# Mutating a nanobody against a Campylobacter nucleotidyltransferase domain protein

The target was the polymerase beta nucleotidyltransferase domain-containing protein of Campylobacter ureolyticus.

Target sequence: MENLDNTHLPKGIQDKLIKKLKSLKPREIWIFGSYAKGTPKPSSDIDLFVIKKKIKKDFHEDIVNLRNELNKLGKKYGIDIDLFIDTKDLVEEKLLDEDEFYTSVFDGASRIYTKKDGINISILLQKKSWFDKIMQKVKIIFMKCFGIKDSDAKKNSEI

Starting nanobody (VHH), numbered sequentially along the chain: QVQLVESGGGLVQAGDSLRLACAASGITLSTYAVGWFRQAPGKEREYIARIDKGDGGTYYADSVKGRYTISRDNAKNTAYLQMNSLKPEDTANYYCAAFNYYSSSRRPGHFQYWGQGTQVTVSS

Predicted starting complex, target first:
Amino acid sequence: MENLDNTHLPKGIQDKLIKKLKSLKPREIWIFGSYAKGTPKPSSDIDLFVIKKKIKKDFHEDIVNLRNELNKLGKKYGIDIDLFIDTKDLVEEKLLDEDEFYTSVFDGASRIYTKKDGINISILLQKKSWFDKIMQKVKIIFMKCFGIKDSDAKKNSEI
Amino acid sequence: QVQLVESGGGLVQAGDSLRLACAASGITLSTYAVGWFRQAPGKEREYIARIDKGDGGTYYADSVKGRYTISRDNAKNTAYLQMNSLKPEDTANYYCAAFNYYSSSRRPGHFQYWGQGTQVTVSS
């Protein structure tokens, strides 16, 4: 009954993906998009997000080799594989800032590999705007107390 | 505000060359990967080229490999697409797009910023 990996990937590919991605020394590996959400179609890509602690200057060469390895694996299964990589610090920053892309990636994503100290994505998403909501409420009260138009306050709240 | 503005499109003859530019403001383009897409009438948007951030590598779709060259000038905050040996099949609206993570994705929804497009028309 329980699906331990919370993905809809073809049998056997997940372990092979993790094995190849370990060459990047990841902290976490996530799947997102249709396979994570349970809505894959025959044309769907496997969308992978690798979270690292640090990215070194010469990381590009590691990426090129890995892309070639993933392309070979994808051809074997008839599925394209998309790879995204960023640092833990940047992902956390983007989620706290409510970046539209990073928020959409991790909303509904499944983590398929982690070291013990992985990012708590649900906490970050829940915290995304309480401070901004408080500051916006303070701004609206200030505007009403000093006769500033409500239209300026409304613009600030629409995102 | 981040803006990407394409330029350099126009009407040319088959066999001609054309250089597209993608000027960026609001970001430091050298810290972004830049992709070029094109969309011909009645067709789906096609990924055609990418230059990775930093001193990263390049990628080209098979349809343009050997004829197109992507580059960037960090001092001008601008990416370029040099298009040689143009064919009528290259007629399309050309878009630049950018993202600041490492990605192999070809899907438009995975790009953070987009230009408005510049039309290239190649007559036979």

All structures and outcomes here were computed rather than measured, and real binding may differ.

## CDR2 and CDR3 near target Arg67

The first variant combined G54F in CDR2 with S104R in CDR3. Binder Gly54 had no lasting contact, while Ser104 lay against target Arg67 and hydrogen-bonded to the backbone of target Leu83. Predicted affinity went up, and this variant became the parent for the next mutation.

Phe54 only grazed target Lys57. Arg104 rested against target Arg67 despite their shared positive charge, and lost the bonds to Leu83. Binder Arg50 no longer sat close to Arg67, which may have eased repulsion, although binder Ser103 lost its backbone bond to that residue. These contacts did not clearly explain the gain, and neither mutation could be credited alone.

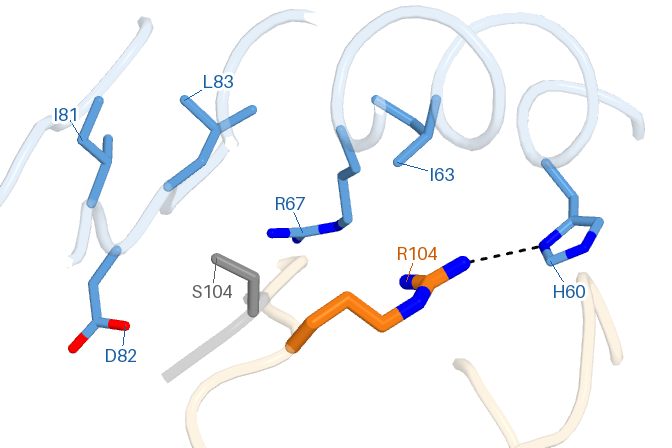
S104R near target Arg67, Asp82 and Leu83, with the old side chain gray, the new one orange and target residues blue. Each close-up shows one of several predicted models, with close polar atoms joined by dashes; the text follows the consensus of the predictions, so the two can differ.

Next came F99G, at a CDR3 phenylalanine with no persistent target contact. Predicted binding was greatly enhanced, and the new parent carried G54F, F99G and S104R.

Gly99 made no steady contact either, but the nanobody shifted. Binder Phe54 gained packing against target His60, Asp55 formed a salt bridge with target Arg67, and Asn100 settled against target Phe84. In exchange, binder Tyr101 left target Phe84 and Phe101, and binder Tyr102 lost its backbone bond to target Ile85. Removing the ring, or adding glycine's flexibility, probably let CDR3 rearrange so that both loops could engage.

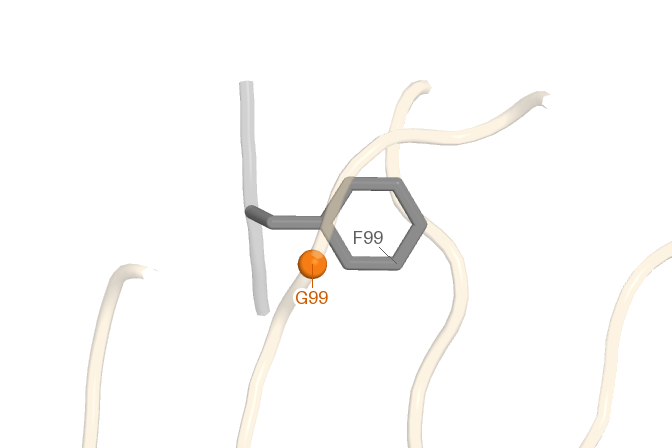
F99G, with no target residue near enough to be drawn.

S103R and R104T were then made together. Binder Ser103 hydrogen-bonded to target Asp82, paired backbones with Leu83 and touched Phe84, all on one strand. Binder Arg104 lay along target Arg67 and bonded through its backbone to Asp82. Under this variant, the modelled interaction was strongly disfavored, and the parent was kept. No reliable binding pose emerged. Arginine may have been too large for the serine's place against the strand, but either mutation could have done the damage.

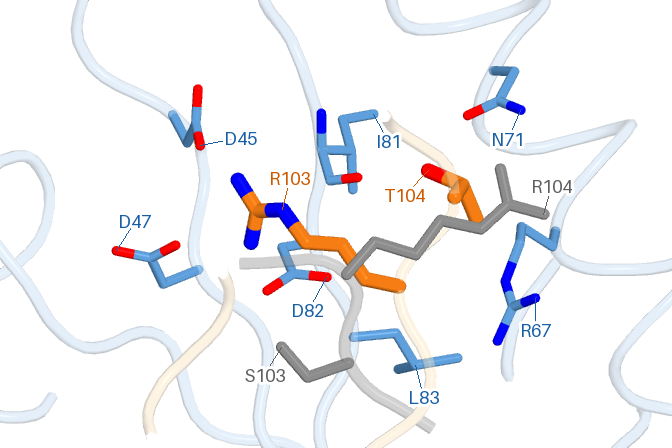
S103R and R104T laid onto the parent's pose, near target Asp47, Arg67, Asp82 and Leu83.

## The end of CDR3, by target Phe101 and Lys94

G109F put a ring on a binder glycine that just brushed target Phe101. Taken on its own, it appeared to disfavor predicted binding heavily, and it was dropped. The nanobody could not be placed with confidence. A nearby aromatic residue does not guarantee room for another, and this position may have needed glycine's small size or backbone freedom.

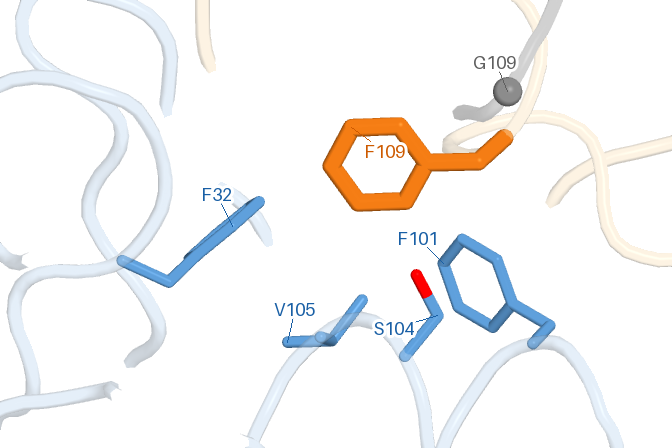
G109F laid onto the parent's pose, near target Phe32, Phe101 and Val105.

Y113W replaced a binder tyrosine that hydrogen-bonded to target Lys94. Predicted affinity fell sharply, so Tyr113 stayed. Trp113 found no stable partner and the pose shifted, separating binder Asp55 from target Arg67 and binder His110 from target Phe32. Tryptophan is larger and lacks the hydroxyl, and either difference could have unsettled the rest of the interface.

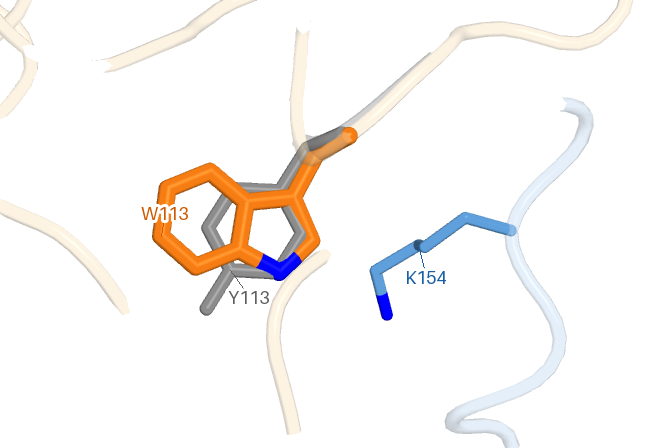
Y113W with the parent laid onto the new pose, showing target Lys154.

## The target's Arg67 helix and Phe84 strand

F54I and N100H were examined as a pair. Binder Phe54 covered His60, Val64 and Arg67 on a target helix. Binder Asn100 touched target Phe84 and hydrogen-bonded to Asp86 and the Ile85 backbone. Computed binding was greatly diminished, and neither mutation was kept.

There was no trustworthy pose to inspect. Isoleucine lacks a flat face to spread across a helix, and histidine may not have reproduced the amide's bonding geometry, but the two effects could not be separated.

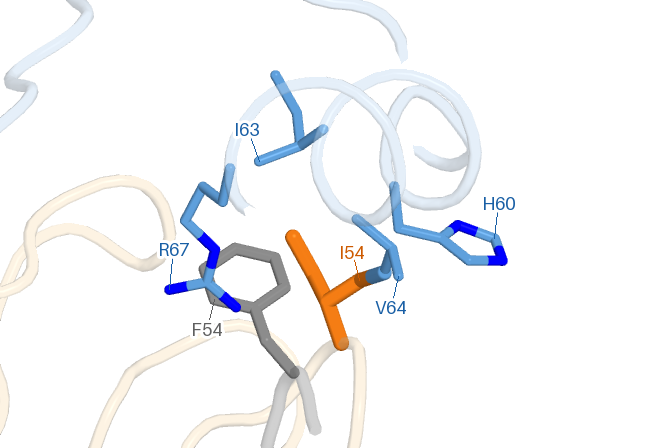
F54I beside target His60, Ile63, Val64 and Arg67.

Another variant joined N100S to G109R, changing the same strand-bound asparagine and the glycine beside target Phe101. Interaction with the target was predicted to be much less favorable, and the parent stood. The binding pose was again uncertain. Serine may have been too short to make the asparagine's bonds, while arginine, like phenylalanine before it, may not have fitted at binder position 109.

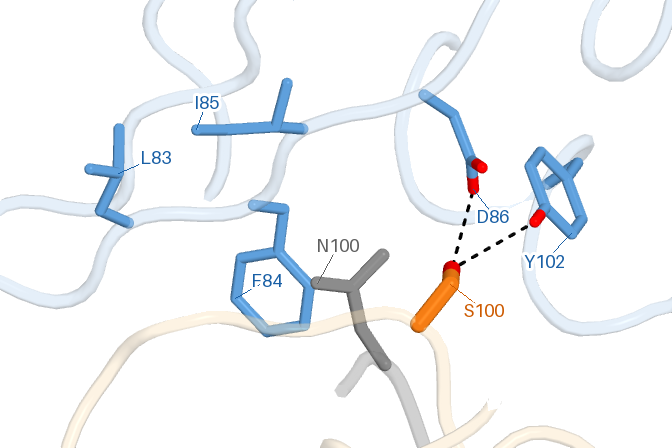
N100S beside target Phe84, Ile85 and Asp86.

Y102F came with R104I. Binder Tyr102 sat among target Ile55, Phe59, Ile63 and Ile85, with a backbone bond to Arg67, while binder Arg104 contacted target Arg67 and Asp82. Taken together, the mutations appeared to disfavor modelled binding strongly, and both were discarded. No dependable complex was predicted. Phenylalanine keeps the ring that suits such a hydrophobic patch, and with position 104 also changed, the result did not show that the hydroxyl mattered.

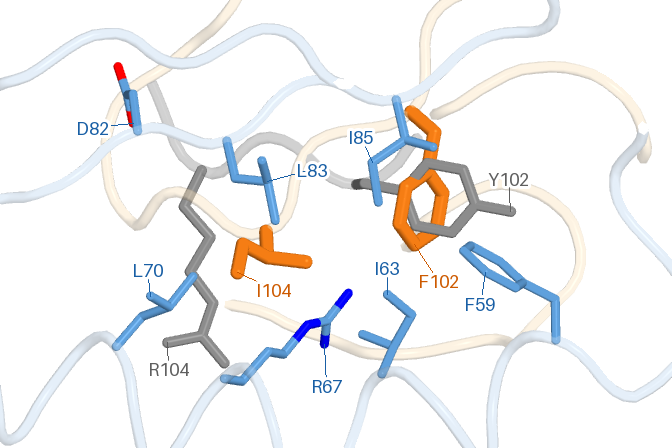
Y102F and R104I among target Phe59, Ile63, Arg67, Leu83 and Ile85.

F54Q and H110K replaced the binder's ring on the target helix and a histidine lying against target Phe32 and Phe84. Predicted affinity went down, leaving the parent in place.

Lys110 still touched target Phe84 and gained a salt bridge to target Asp47. However, binder Arg107 lost its own bridge to Asp47 and bonded to the backbone of target Ser43, so one charge pair had merely replaced another. Gln54 held no steady contact, binder Asp55 lost target Arg67, and binder Ser105 lost its backbone bond to target Asp82. The loosening of CDR2 plausibly contributed, though neither mutation was tested alone.

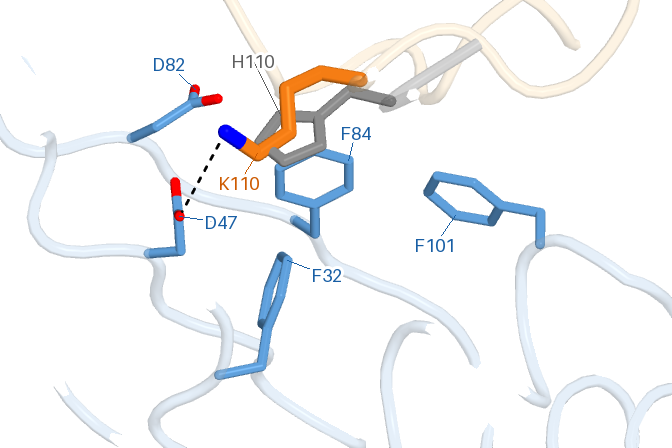
H110K near target Phe32, Asp47, Asp82 and Phe84.

F54Y added just a hydroxyl to the binder ring covering target His60, Val64 and Arg67. Expected binding was severely diminished, so Phe54 was retained. The nanobody had no convincing placement. The hydroxyl may have been crowded, or buried without a partner, but there were no contacts to confirm this.

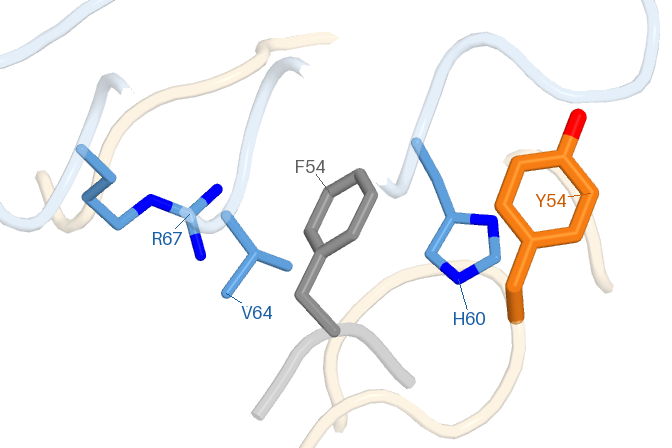
F54Y laid onto the parent's pose, beside target His60, Val64 and Arg67.

## Charged contacts at target Asp47 and Arg67

R107E was combined with Q112R. Binder Arg107 formed the salt bridge to target Asp47, and binder Gln112 leaned on the target's Phe101 and Tyr102. Under this variant, the computed interaction was heavily disfavored, and the pair was set aside. No pose could be assigned reliably. A glutamate facing Asp47 would probably be repelled, although the longer, charged residue at 112 may also have contributed.

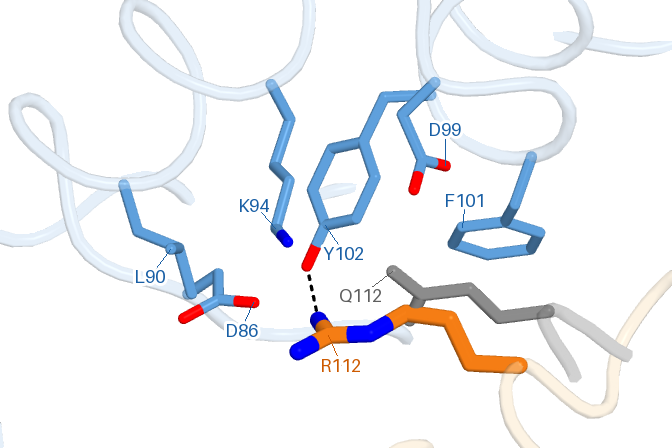
Q112R near target Lys94, Asp99, Phe101 and Tyr102.

R104T was then tried singly, replacing the binder arginine that flanked target Arg67 and made a backbone bond to Asp82. On its own, it appeared to disfavor predicted binding greatly, and it was not carried forward.

Thr104 still touched target Arg67 and bonded to the Ile81 backbone, but the pose moved. Binder Tyr101 regained target Phe84, and binder Ser105 gained contacts with target Asp82. Lost were the contacts that had arrived with F99G: binder Phe54, Asp55 and Asn100 with target His60, Arg67 and Phe84, respectively. Arg104 therefore seemed to support the parent's arrangement despite the neighboring positive charge.

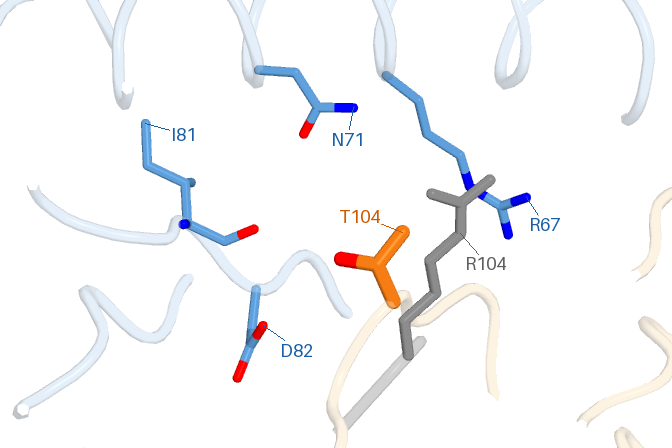
R104T beside target Arg67, Asn71, Ile81 and Asp82.

D55Q put a neutral amide in place of the binder aspartate paired with target Arg67. Predicted affinity dropped, and Asp55 was kept. Gln55 had no lasting target contact, and no other contacts changed. That made this fairly clean evidence that the salt bridge helped, perhaps partly by offsetting the charge where binder Arg104 met target Arg67.

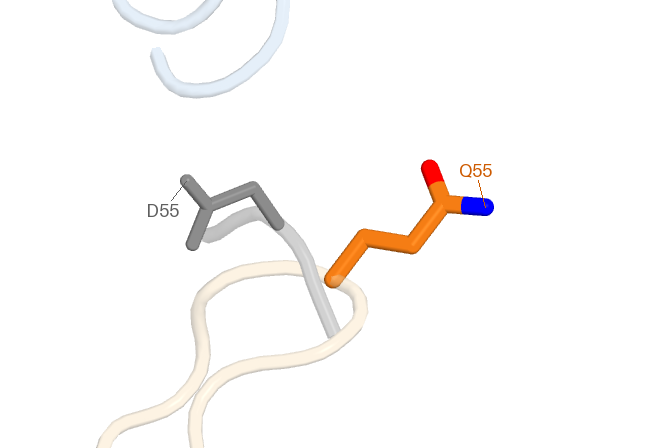
D55Q with the parent laid onto the new pose and no target residue close enough to show.

R104I was also examined alone, again removing the arginine that contacted target Arg67 and Asp82. Modelled binding was greatly diminished, and the parent remained unchanged.

Ile104 nestled against target Ile63, Arg67 and Leu83 and paired backbones with Leu83, but the nanobody adopted a different pose. Good local packing evidently did not ensure a better complex. Isoleucine and threonine both branch at the beta carbon, which may have suited this loop less than arginine's long, flexible chain. Each could have been enough to explain the loss in its earlier double variant.

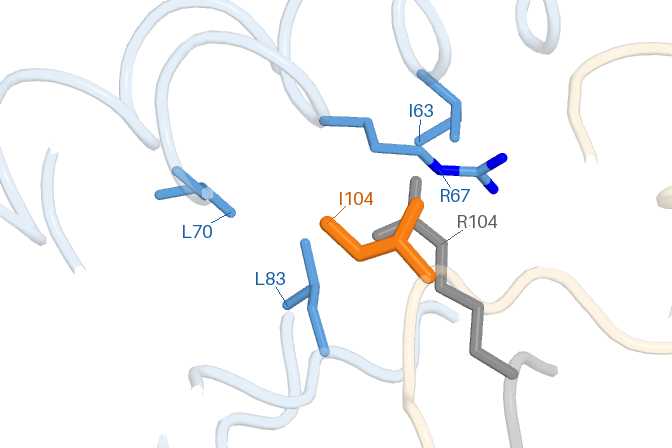
R104I with the parent laid onto the new pose, among target Ile63, Arg67, Leu70 and Leu83.

## Along the target strand from Asp82 to Ile85

S103P altered the binder serine that bonded to target Asp82 and the Leu83 backbone while touching Phe84. With proline there, the predicted interaction was strongly disfavored, and Ser103 stayed. The variant gave no credible pose. Proline has neither a hydroxyl nor a backbone NH, and it restricts the chain, so it probably could not pair with the strand as serine had.

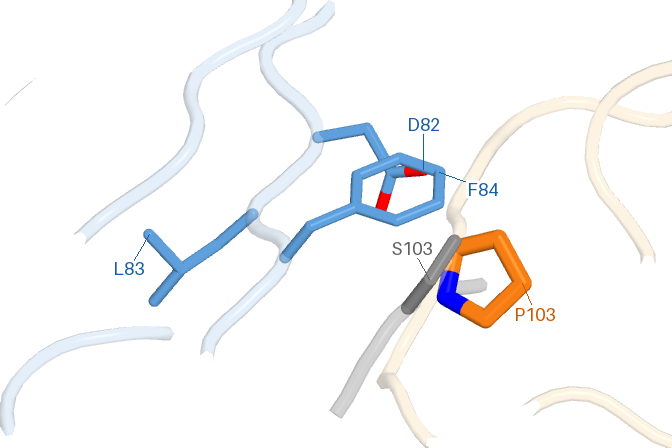
S103P laid onto the parent's pose, against target Asp82, Leu83 and Phe84.

S105T added a methyl group to a binder serine whose backbone bonded to target Asp82. By itself, it appeared to disfavor computed binding severely, and it was rejected. The complex could not be modelled confidently. The backbone contact alone did not explain so large an effect, though beta branching may have crowded or reshaped the loop.

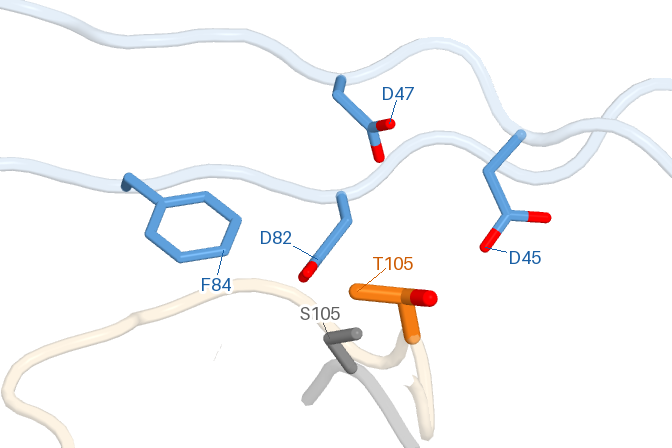
S105T laid onto the parent's pose, near target Asp45, Asp47, Asp82 and Phe84.

K53R exchanged a CDR2 lysine that had no regular target contact for another positive residue. Predicted affinity went down steeply, and Lys53 was retained. Arg53 only skimmed target Ile85, while binder Gln112 lost its packing against target Tyr102. These small changes did not account for the size of the loss.

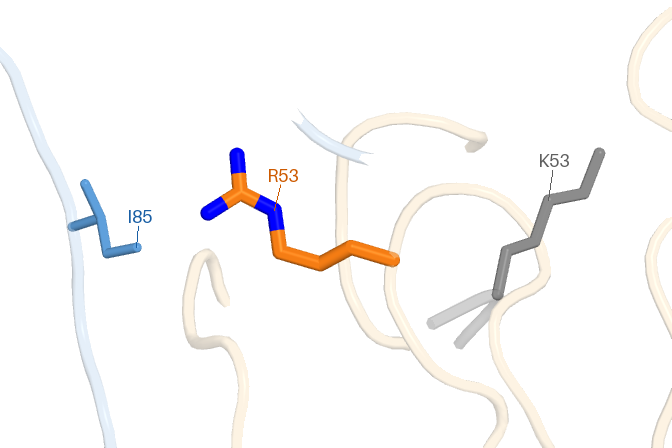
K53R with the parent laid onto the new pose, showing target Ile85.

## The whole interface

The best design carried G54F, F99G and S104R. It was predicted to bind far better than the starting nanobody, with a confidently modelled interface.

Final sequence: QVQLVESGGGLVQAGDSLRLACAASGITLSTYAVGWFRQAPGKEREYIARIDKFDGGTYYADSVKGRYTISRDNAKNTAYLQMNSLKPEDTANYYCAAGNYYSRSRRPGHFQYWGQGTQVTVSS

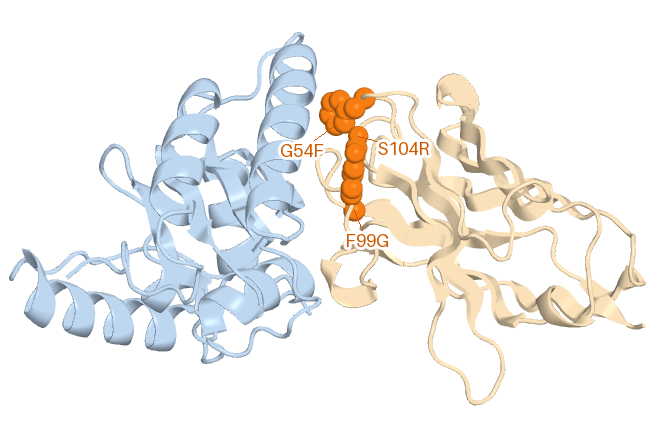
The final complex, with the target pale blue, the binder pale orange and the changes G54F, F99G and S104R as orange spheres.

The predictions favored a binder that engaged the target's Arg67 helix and Phe84 strand together. On the helix side, that meant phenylalanine at binder position 54, a negative charge at 55 to meet target Arg67, and arginine at 104. Binder Tyr102 supplied a ring for the hydrophobic patch around target Phe59 and Ile63. Along the strand, the binder's small polar Asn100, Ser103 and Ser105 provided hydrogen bonds, several through backbone atoms. Glycine at 99 seemed to permit this fit without any steady contact of its own.

Around that core, binder Arg107 paired with target Asp47, His110 and Gln112 lay against target aromatic rings, and Tyr113 bonded to target Lys94. The preferences at binder positions 100, 102, 107, 110 and 112 were less certain, because those residues were only changed in pairs.

The predictions argued against bulk at binder positions 99 and 109, proline at 103, beta branching at 104 and 105, and loss of the charge at 55. They also disfavored the seemingly conservative F54Y, Y113W and K53R, and gave no reason to accept a new local contact at the cost of CDR2's hold on the helix.